Designing a nanobody against a VapC family toxin

The target is a bacterial type II toxin-antitoxin system VapC family toxin: MKTIAIDASVVLKWYLDDESHGSEALTLLNSFVANEIELVAPALLEYEVISGLIIAQRRGRIPEPTLADAISAFQALNIRMEDISALGLRILFYSKKYDRSAYDAAYLAVAEQVKADFITADRALYNAVHNDLNWVKLIQA

The starting nanobody, numbered sequentially along its chain: QVQLVESGGGLVQPGRSLRLSCAASGYNFSVLIYAWYRQAPGKQRELVASITIVGITYYADSVKGRFTISRDNGKNTVYLQMNSLKPEDTAVYYCNVKGSNYWGQGTQVTVSS

Here is the predicted structure of the unmutated complex.
């Protein structure tokens, strides 16, 4: 079973992008639920997904009554959360080398630790690292 | 393994209604996005409607205002309510986990006088 690391930019497409009828993000979700792949992320993912859904609701992208349902559906997925307690120096390395936040660097460090491809919809992050890190992939929507 | 079973198709007169059901099993129903597709003889399969995890819906222009997709997480079932049926709605209707290769076997809808 292949392990894939993801960030909030991918997860938010599952709940906010109702126009993505053949998107790669939906393929990842469906493969995960079917037990064809494993998904991993730092525990930061949960915070970022909840924050992103709240912001989306405030901007009118989803109705307020559905906000709790989206959060509950995400939590019910039980995506494997990796502990970053031993990754501080790798987070520092990625943050300095690619001029990225510690938050972005945490996703890179987790993907490196578990030897997984990291799939993101964040073009700025992808552009910053993909020439050096061939295991970082950009998902199209 | 994901299993999808459609039902509710049949022969009806123009202007009448049908309700299609898609029973899903073998996975956590509530965390997936579902779609109905249809395929008329000699045509490509086309998206009819989809419903997200949180109940946000999409409809093809040809069915908008006449068809309604819904889901019941308690019964692990997706529905397609088809009102004001027209002969051009004649097709095999398929339930699909959106973005996947998981399809039901299809149910025939025939609209004819």
């Amino acid at each position: 079973m292949k392990t894939i690391a993801i960030d909030a930019s991918v997860v938010l497409k599952w709940y906010l992008d109702d126009e993505s009828h053949g998107s790669e993000a939906l393929t990842l979700l469906n493969s995960f639920v079917a037990n064809e792949i494993e998904l991993v992320a730092p525990a930061l993912l949960e915070y970022e997904v909840i924050s992103g859904l709240i912001i989306a609701q405030r901007r009118g992208r989803i109705p307020e009554p559905t906000l709790a349902d989206a959060i509950s559906a995400f939590q019910a997925l039980n995506i494997r959360m990796e502990d970053i307690s031993a990754l501080g120096l790798r987070i520092l390395f990625y943050s300095k080398k690619y001029d990225r936040s510690a938050y972005d660097a945490a996703y890179l460090a987790v993907a490196e630790q578990v030897k997984a491809d990291f799939i993101t919809a964040d073009r700025a992050l992808y552009n910053a690292v993909h020439n050096d890190l061939n295991w970082v992939k950009l998902i199209q929507a | 393994q994901v299993q999808l079973v459609e039902s509710g198709g049949g022969l009806v007169q123009p202007g009448r209604s049908l309700r299609l059901s898609c029973a899903a099993s073998g996975y956590n129903f509530s965390v997936l996005i579902y779609a109905w597709y249809r395929q008329a003889p000699g045509k490509q399969r086309e998206l009819v409607a989809s419903i997200t995890i949180v109940g946000i819906t999409y409809y093809a222009d040809s069915v908008k205002g006449r068809f309604t997709i819904s889901r019941d997480n308690g019964k692990n079932t997706v529905y397609l309510q088809m009102n004001s049926l027209k002969p051009e709605d004649t097709a095999v209707y398929y339930c699909n986990v959106k973005g996947s290769n998981y399809w039901g076997q299809g149910t025939q809808v025939t609209v004819s006088s």

All structures and outcomes here are computed predictions, not laboratory measurements.

Problem: What happens with phenylalanine in place of the binder's Tyr34 and leucine in place of Ile53?

Solution: Predicted affinity decreases, and the model cannot place the variant reliably. Tyr34 had no steady contact, while Ile53 in CDR2 lay against target Tyr15, a fit that leucine's different branching may disturb.

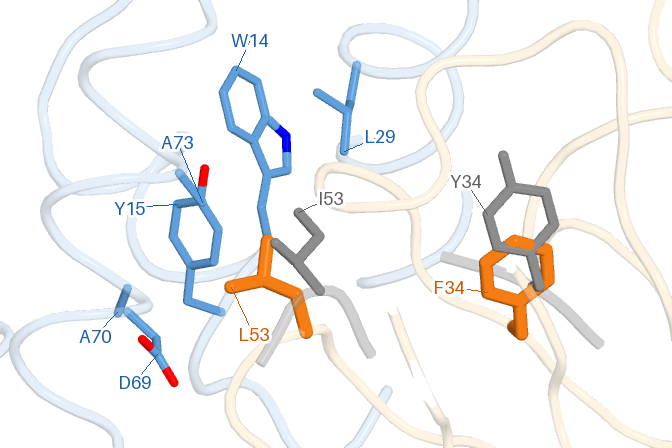
Leu53 and Phe34 near target Trp14 and Tyr15, with old side chains gray, new ones orange and target residues blue. Dashes in these pictures mark polar contacts in a single prediction; the description keeps to bonds found in a majority of the models.

Problem: How does the binder fare with tryptophan in place of Val31 and asparagine in place of Ser100?

Solution: Predicted binding is weaker, with no dependable pose. Val31 in CDR1 rested on target Val33 and Leu77, and Ser100 in CDR3 on target Asn30. Either larger replacement may crowd its site.

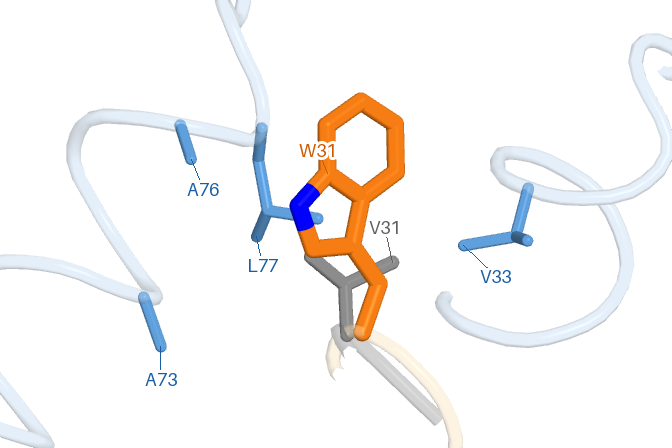
Trp31 near target Val33 and Leu77.

Problem: What about methionine in place of the binder's Ile33 and leucine in place of Ile56?

Solution: Predicted affinity increases, and both swaps are kept. Met33 preserves the contact with target Leu26. Where Ile56 only grazed target Ile62, Leu56 settles against target Pro63. Binder Leu32 also gains target Leu29, and Gly99 a backbone hydrogen bond to target Asn30, suggesting a snugger overall fit.

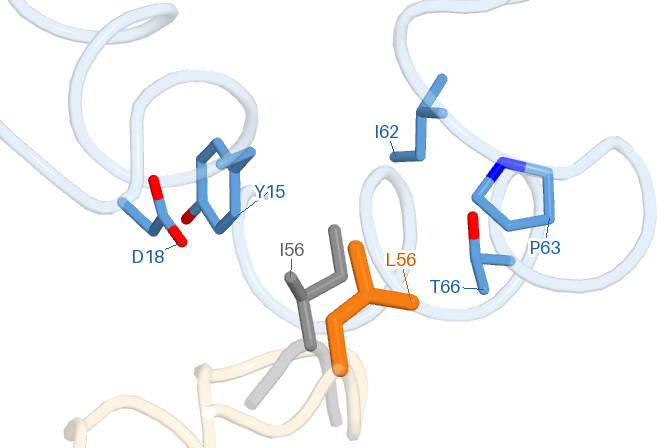
Leu56 near target Ile62 and Pro63.

Problem: What follows from histidine in place of the binder's Ser100 and alanine in place of Tyr102?

Solution: The variant is much less likely to bind, by the model, and its position is uncertain. Alanine cannot make Tyr102's hydrogen bond to target Glu36, and histidine may be too bulky where Ser100 brushed target Asn30.

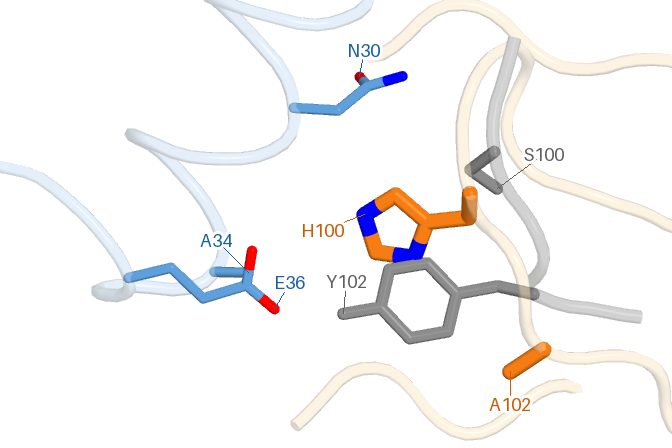
His100 and Ala102 near target Asn30, Ala34 and Glu36.

Problem: How does the binder respond to proline in place of Met33 and leucine in place of Ile53?

Solution: The modelled interaction gets much weaker, leaving no reliable pose. Met33 touched target Leu26, and Ile53 target Trp14 and Tyr15. Proline may distort the backbone, though leucine at 53 again shares the suspicion.

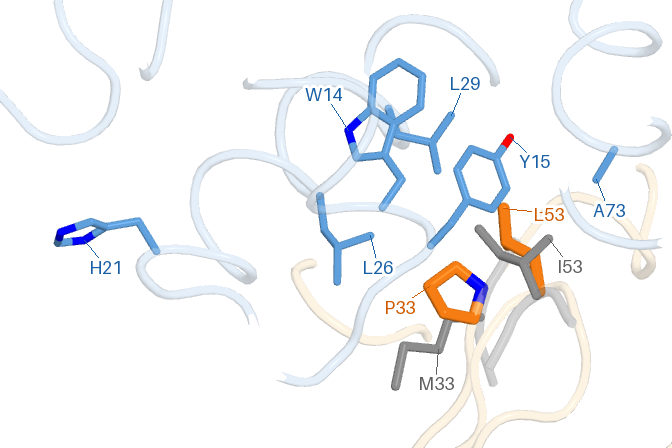
Pro33 and Leu53 near target Trp14, Tyr15 and Leu26.

Problem: What comes of leucine in place of the binder's Tyr27 and asparagine in place of Tyr102?

Solution: This variant is predicted to bind more weakly than the best design so far. Tyr27's contact with target Val33 and Tyr102's hydrogen bond to target Glu36 both disappear, perhaps because the shorter side chains cannot reach.

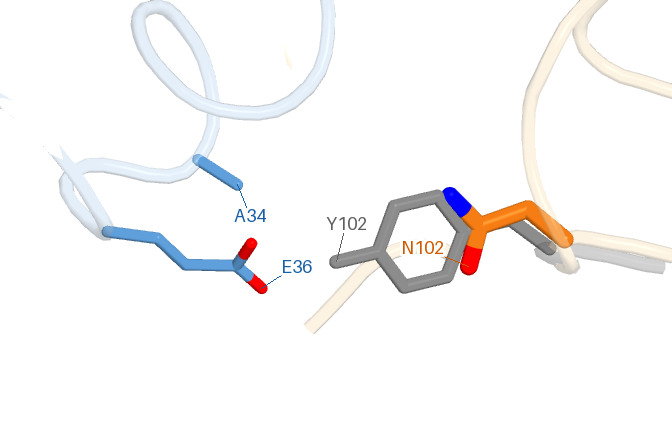
Asn102 near target Ala34 and Glu36.

Problem: And with aspartate in place of the binder's Tyr27 and phenylalanine in place of Tyr102?

Solution: Predicted affinity decreases sharply. Neither new residue holds a steady contact, and phenylalanine lacks the hydroxyl that bonded to target Glu36. Binder Asn28 picks up target Val33, but Leu32 loses target Leu29.

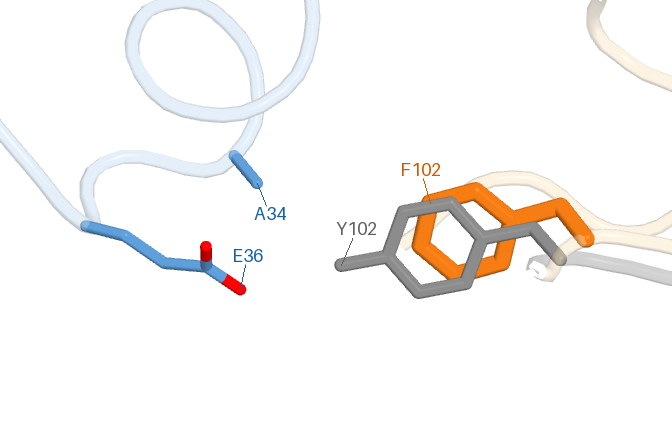
Phe102 near target Ala34 and Glu36.

Problem: What is the effect of aspartate in place of the binder's Asn28 and leucine in place of Val31?

Solution: Predicted binding is about the same, and neither swap is kept. Leu31 meets target Val33 and Leu77 as valine did, so this greasy patch seems to accept either. Position 28 stays marginal, just skimming target Val33.

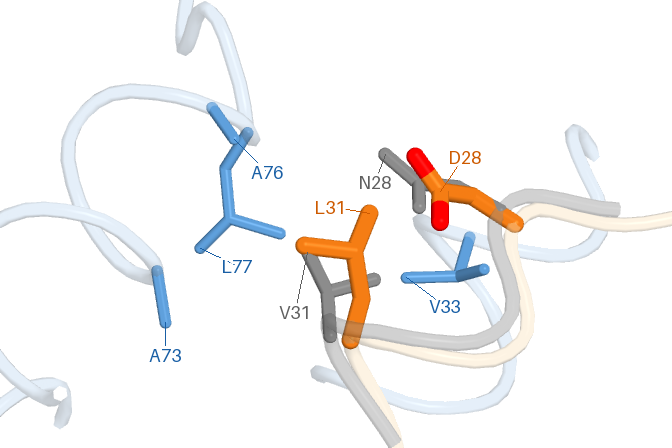
Asp28 and Leu31 near target Val33, Ala76 and Leu77.

Problem: What about glycine in place of the binder's Asn28 and methionine in place of Gly99?

Solution: Predicted binding is far weaker, and the model finds no convincing placement. Asn28 only brushed target Val33 and Ala76, while Gly99's backbone bonded to target Asn30. These contacts do not explain the drop.

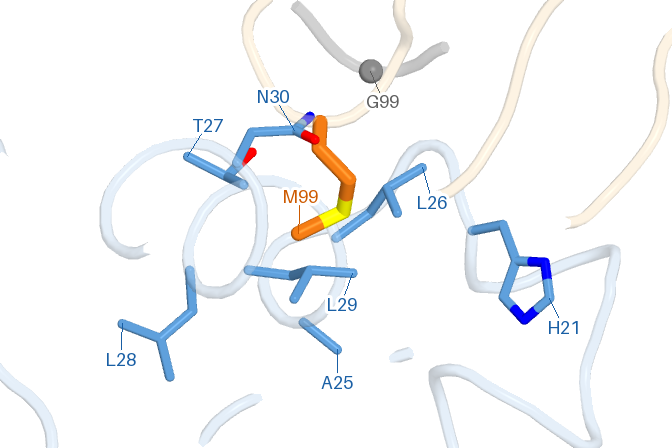
Met99, with the variant laid onto the earlier pose, near target Leu26, Thr27 and Asn30.

Problem: What happens with phenylalanine in place of the binder's Gly99 and tryptophan in place of Tyr102?

Solution: Predicted affinity increases greatly, and both swaps are carried forward. Phe99 keeps the backbone bond to target Asn30 and lays its ring against target Ser23 and Leu26. Trp102 gives up the bond to target Glu36 and rests on target Ala34, while binder Val31 gains target Ala73. The two rings probably bury more helical surface.

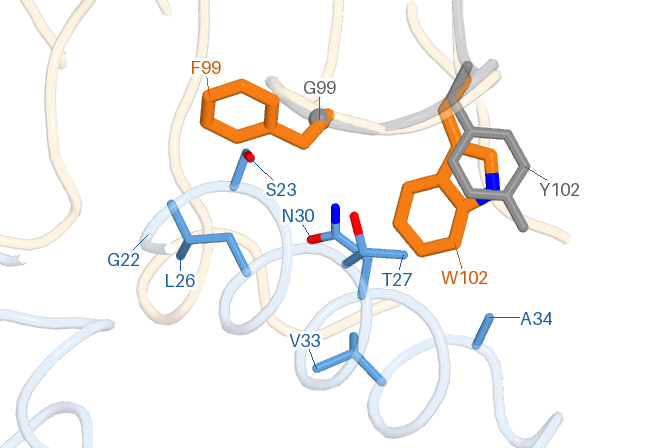
Phe99 and Trp102 near target Ser23, Leu26, Asn30 and Ala34.

Problem: How does the binder fare with proline in place of Ile53 and isoleucine in place of Phe99?

Solution: It is predicted to bind much more weakly, with no trustworthy pose. The swaps alter two hydrophobic contacts at once, Ile53 on target Trp14 and Tyr15 and Phe99 on target Ser23 and Leu26, so either could be responsible.

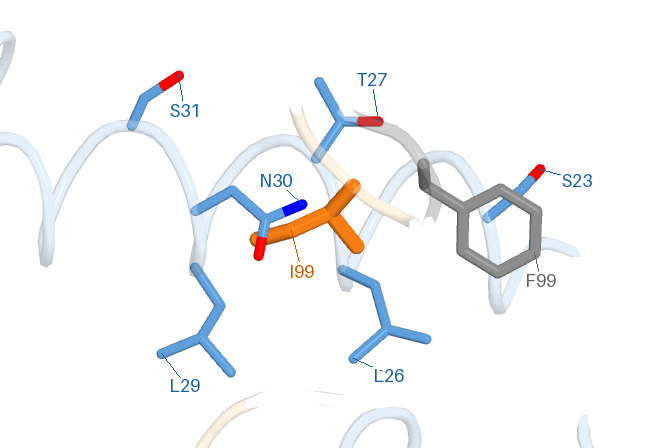
Ile99, with the variant laid onto the earlier pose, near target Ser23, Leu26 and Asn30.

Problem: What follows from isoleucine in place of the binder's Leu56 and glycine in place of Phe99?

Solution: The modelled interaction gets weaker. Ile56 retains target Pro63 and adds target Asp17, and binder Met33 regains target Leu26. Gly99 still bonds to target Asn30 but leaves Ser23 and Leu26, making the missing ring the likelier cause.

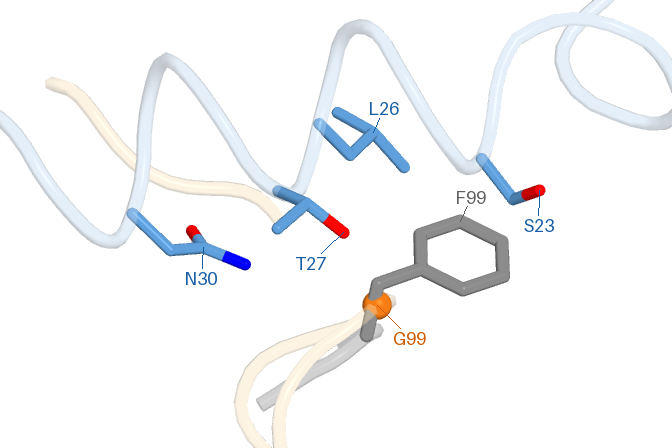
Gly99 near target Ser23, Leu26 and Asn30.

Problem: What comes of aspartate in place of the binder's Tyr27 and threonine in place of Leu56?

Solution: Predicted affinity hardly changes, and the best design so far stands. Thr56 trades target Pro63 for Asp17. Target Val33 passes from binder position 27 to Asn28, and binder Leu32 loses target Leu29. Neither Tyr27 nor Leu56 appears essential here.

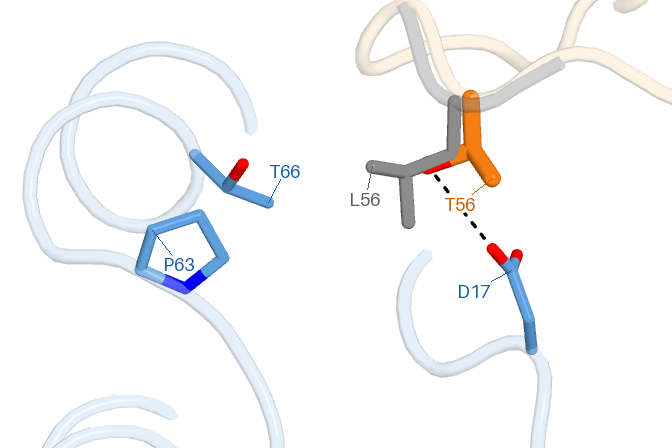
Thr56 near target Asp17 and Pro63.

Problem: What about asparagine in place of the binder's Ser30 and methionine in place of Val54?

Solution: By the model, the variant is far less likely to bind. Position 30 still only grazes target Ala73. Met54 adds target Tyr15 to valine's contacts with Thr66, Asp69 and Ala70, but binder Val31 loses target Ala73 and Leu56 loses target Pro63. The longer side chain may wedge the surfaces apart.

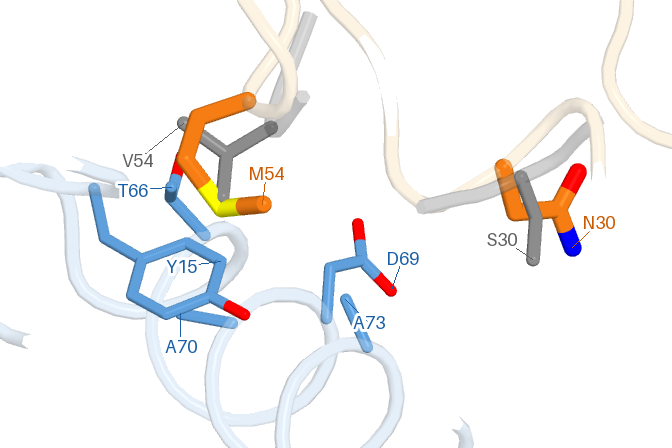
Asn30 and Met54 near target Tyr15, Thr66, Asp69, Ala70 and Ala73.

Problem: What happens with phenylalanine in place of the binder's Tyr27 and arginine in place of Tyr58?

Solution: Predicted binding is stronger, and both swaps are kept. Tyr58 in CDR2 had no steady contact, whereas positively charged Arg58 forms a salt bridge with target Asp17. Phe27 touches target Val33 more lightly than tyrosine did, so the charge pair is the likelier source of the gain.

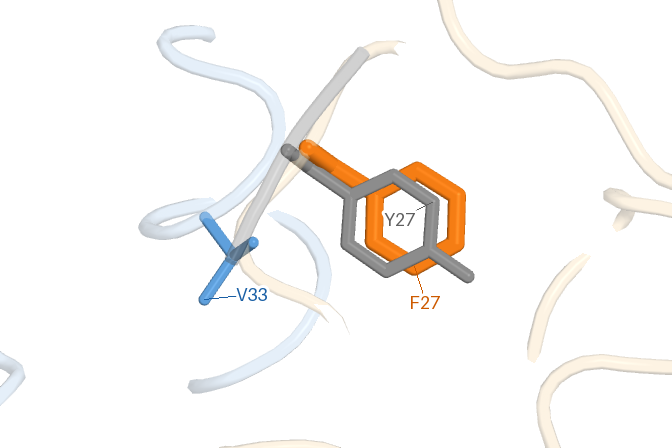
Phe27 near target Val33.

Problem: How does the binder respond to asparagine in place of Phe99 and phenylalanine in place of Trp102?

Solution: Predicted affinity decreases steeply. Asn99 still touches target Ser23 and Leu26 and adds a hydrogen bond to Ser23's backbone. Its own backbone keeps the bond to target Asn30 but loses one to Thr27. Phe102 stays on target Ala34. Both smaller residues probably bury less nonpolar surface.

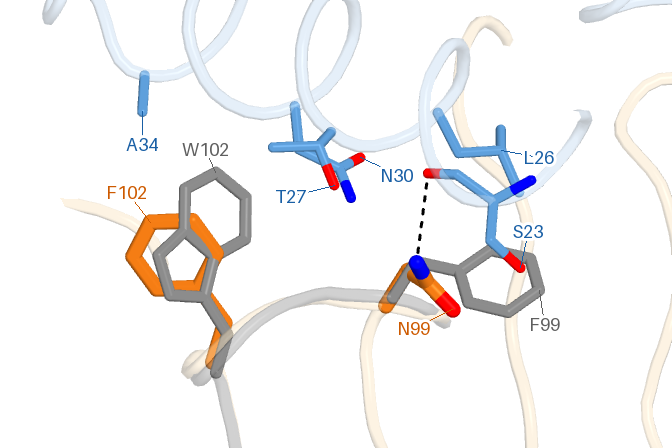
Asn99 and Phe102 near target Ser23, Leu26, Thr27, Asn30 and Ala34.

Problem: What is the effect of asparagine in place of the binder's Val97 and serine in place of Phe99?

Solution: The modelled interaction gets much weaker. Asn97 makes a backbone bond to target Asn30, which valine only skimmed, and binder Phe27 and Trp102 gain contact with target Val33 and Asn30 respectively. Ser99 keeps both backbone bonds and target Ser23 but loses Leu26, suggesting that polar contacts cannot replace the ring.

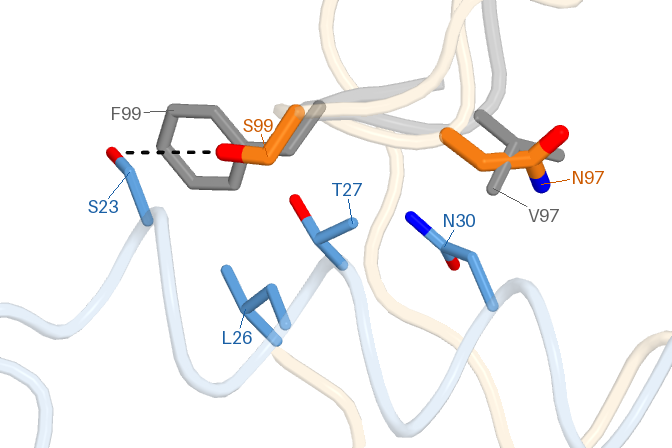
Asn97 and Ser99 near target Ser23, Leu26, Thr27 and Asn30.

Problem: What follows from threonine in place of the binder's Ile53 and serine in place of Arg58?

Solution: The variant is predicted to bind far more weakly, and its placement is unresolved. Threonine offers target Trp14 and Tyr15 less hydrophobic surface, and serine cannot form the salt bridge to target Asp17. Either loss may matter.

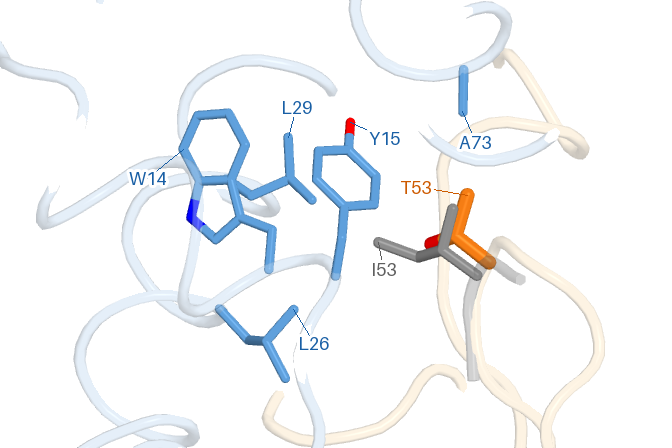
Thr53 near target Trp14 and Tyr15.

The best design overall carries Phe27, Met33, Leu56, Arg58, Phe99 and Trp102. It has a confidently modelled interface and is predicted to bind much more tightly than the start: QVQLVESGGGLVQPGRSLRLSCAASGFNFSVLMYAWYRQAPGKQRELVASITIVGLTRYADSVKGRFTISRDNGKNTVYLQMNSLKPEDTAVYYCNVKFSNWWGQGTQVTVSS

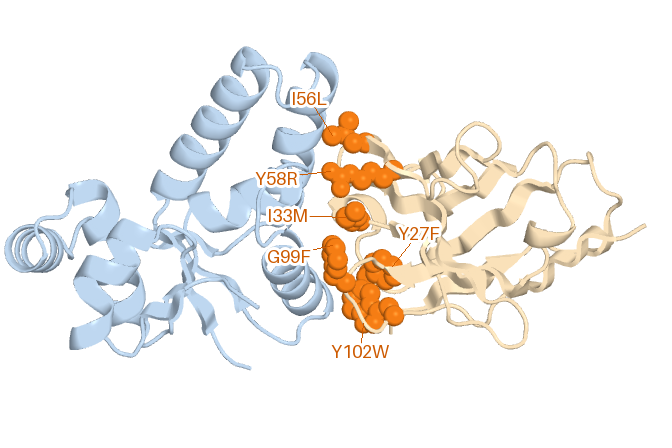
The final complex, with the target pale blue, the binder pale orange and side chains that differ from the start as orange spheres.

The predictions favor a binder that covers this target's helices with well-fitted hydrophobic side chains. In CDR3, that means phenylalanine at 99 against target Ser23 and Leu26, tryptophan at 102 on target Ala34, a small serine at 100, and backbone bonds to target Thr27 and Asn30. In CDR2, they favor isoleucine at 53 against target Trp14 and Tyr15, compact valine at 54 against target Thr66, Asp69 and Ala70, and arginine at 58 opposite target Asp17. In CDR1, modest aliphatic residues at 31 and 32 suit target Leu77, Leu29 and Val33. Binder positions 27 and 56 appear more forgiving.

The predictions argue against replacing Ile53 or Phe99, introducing proline at 33, or adding much bulk at 31, 54 or 100. Since every variant pairs two swaps, these preferences for single positions remain inferences.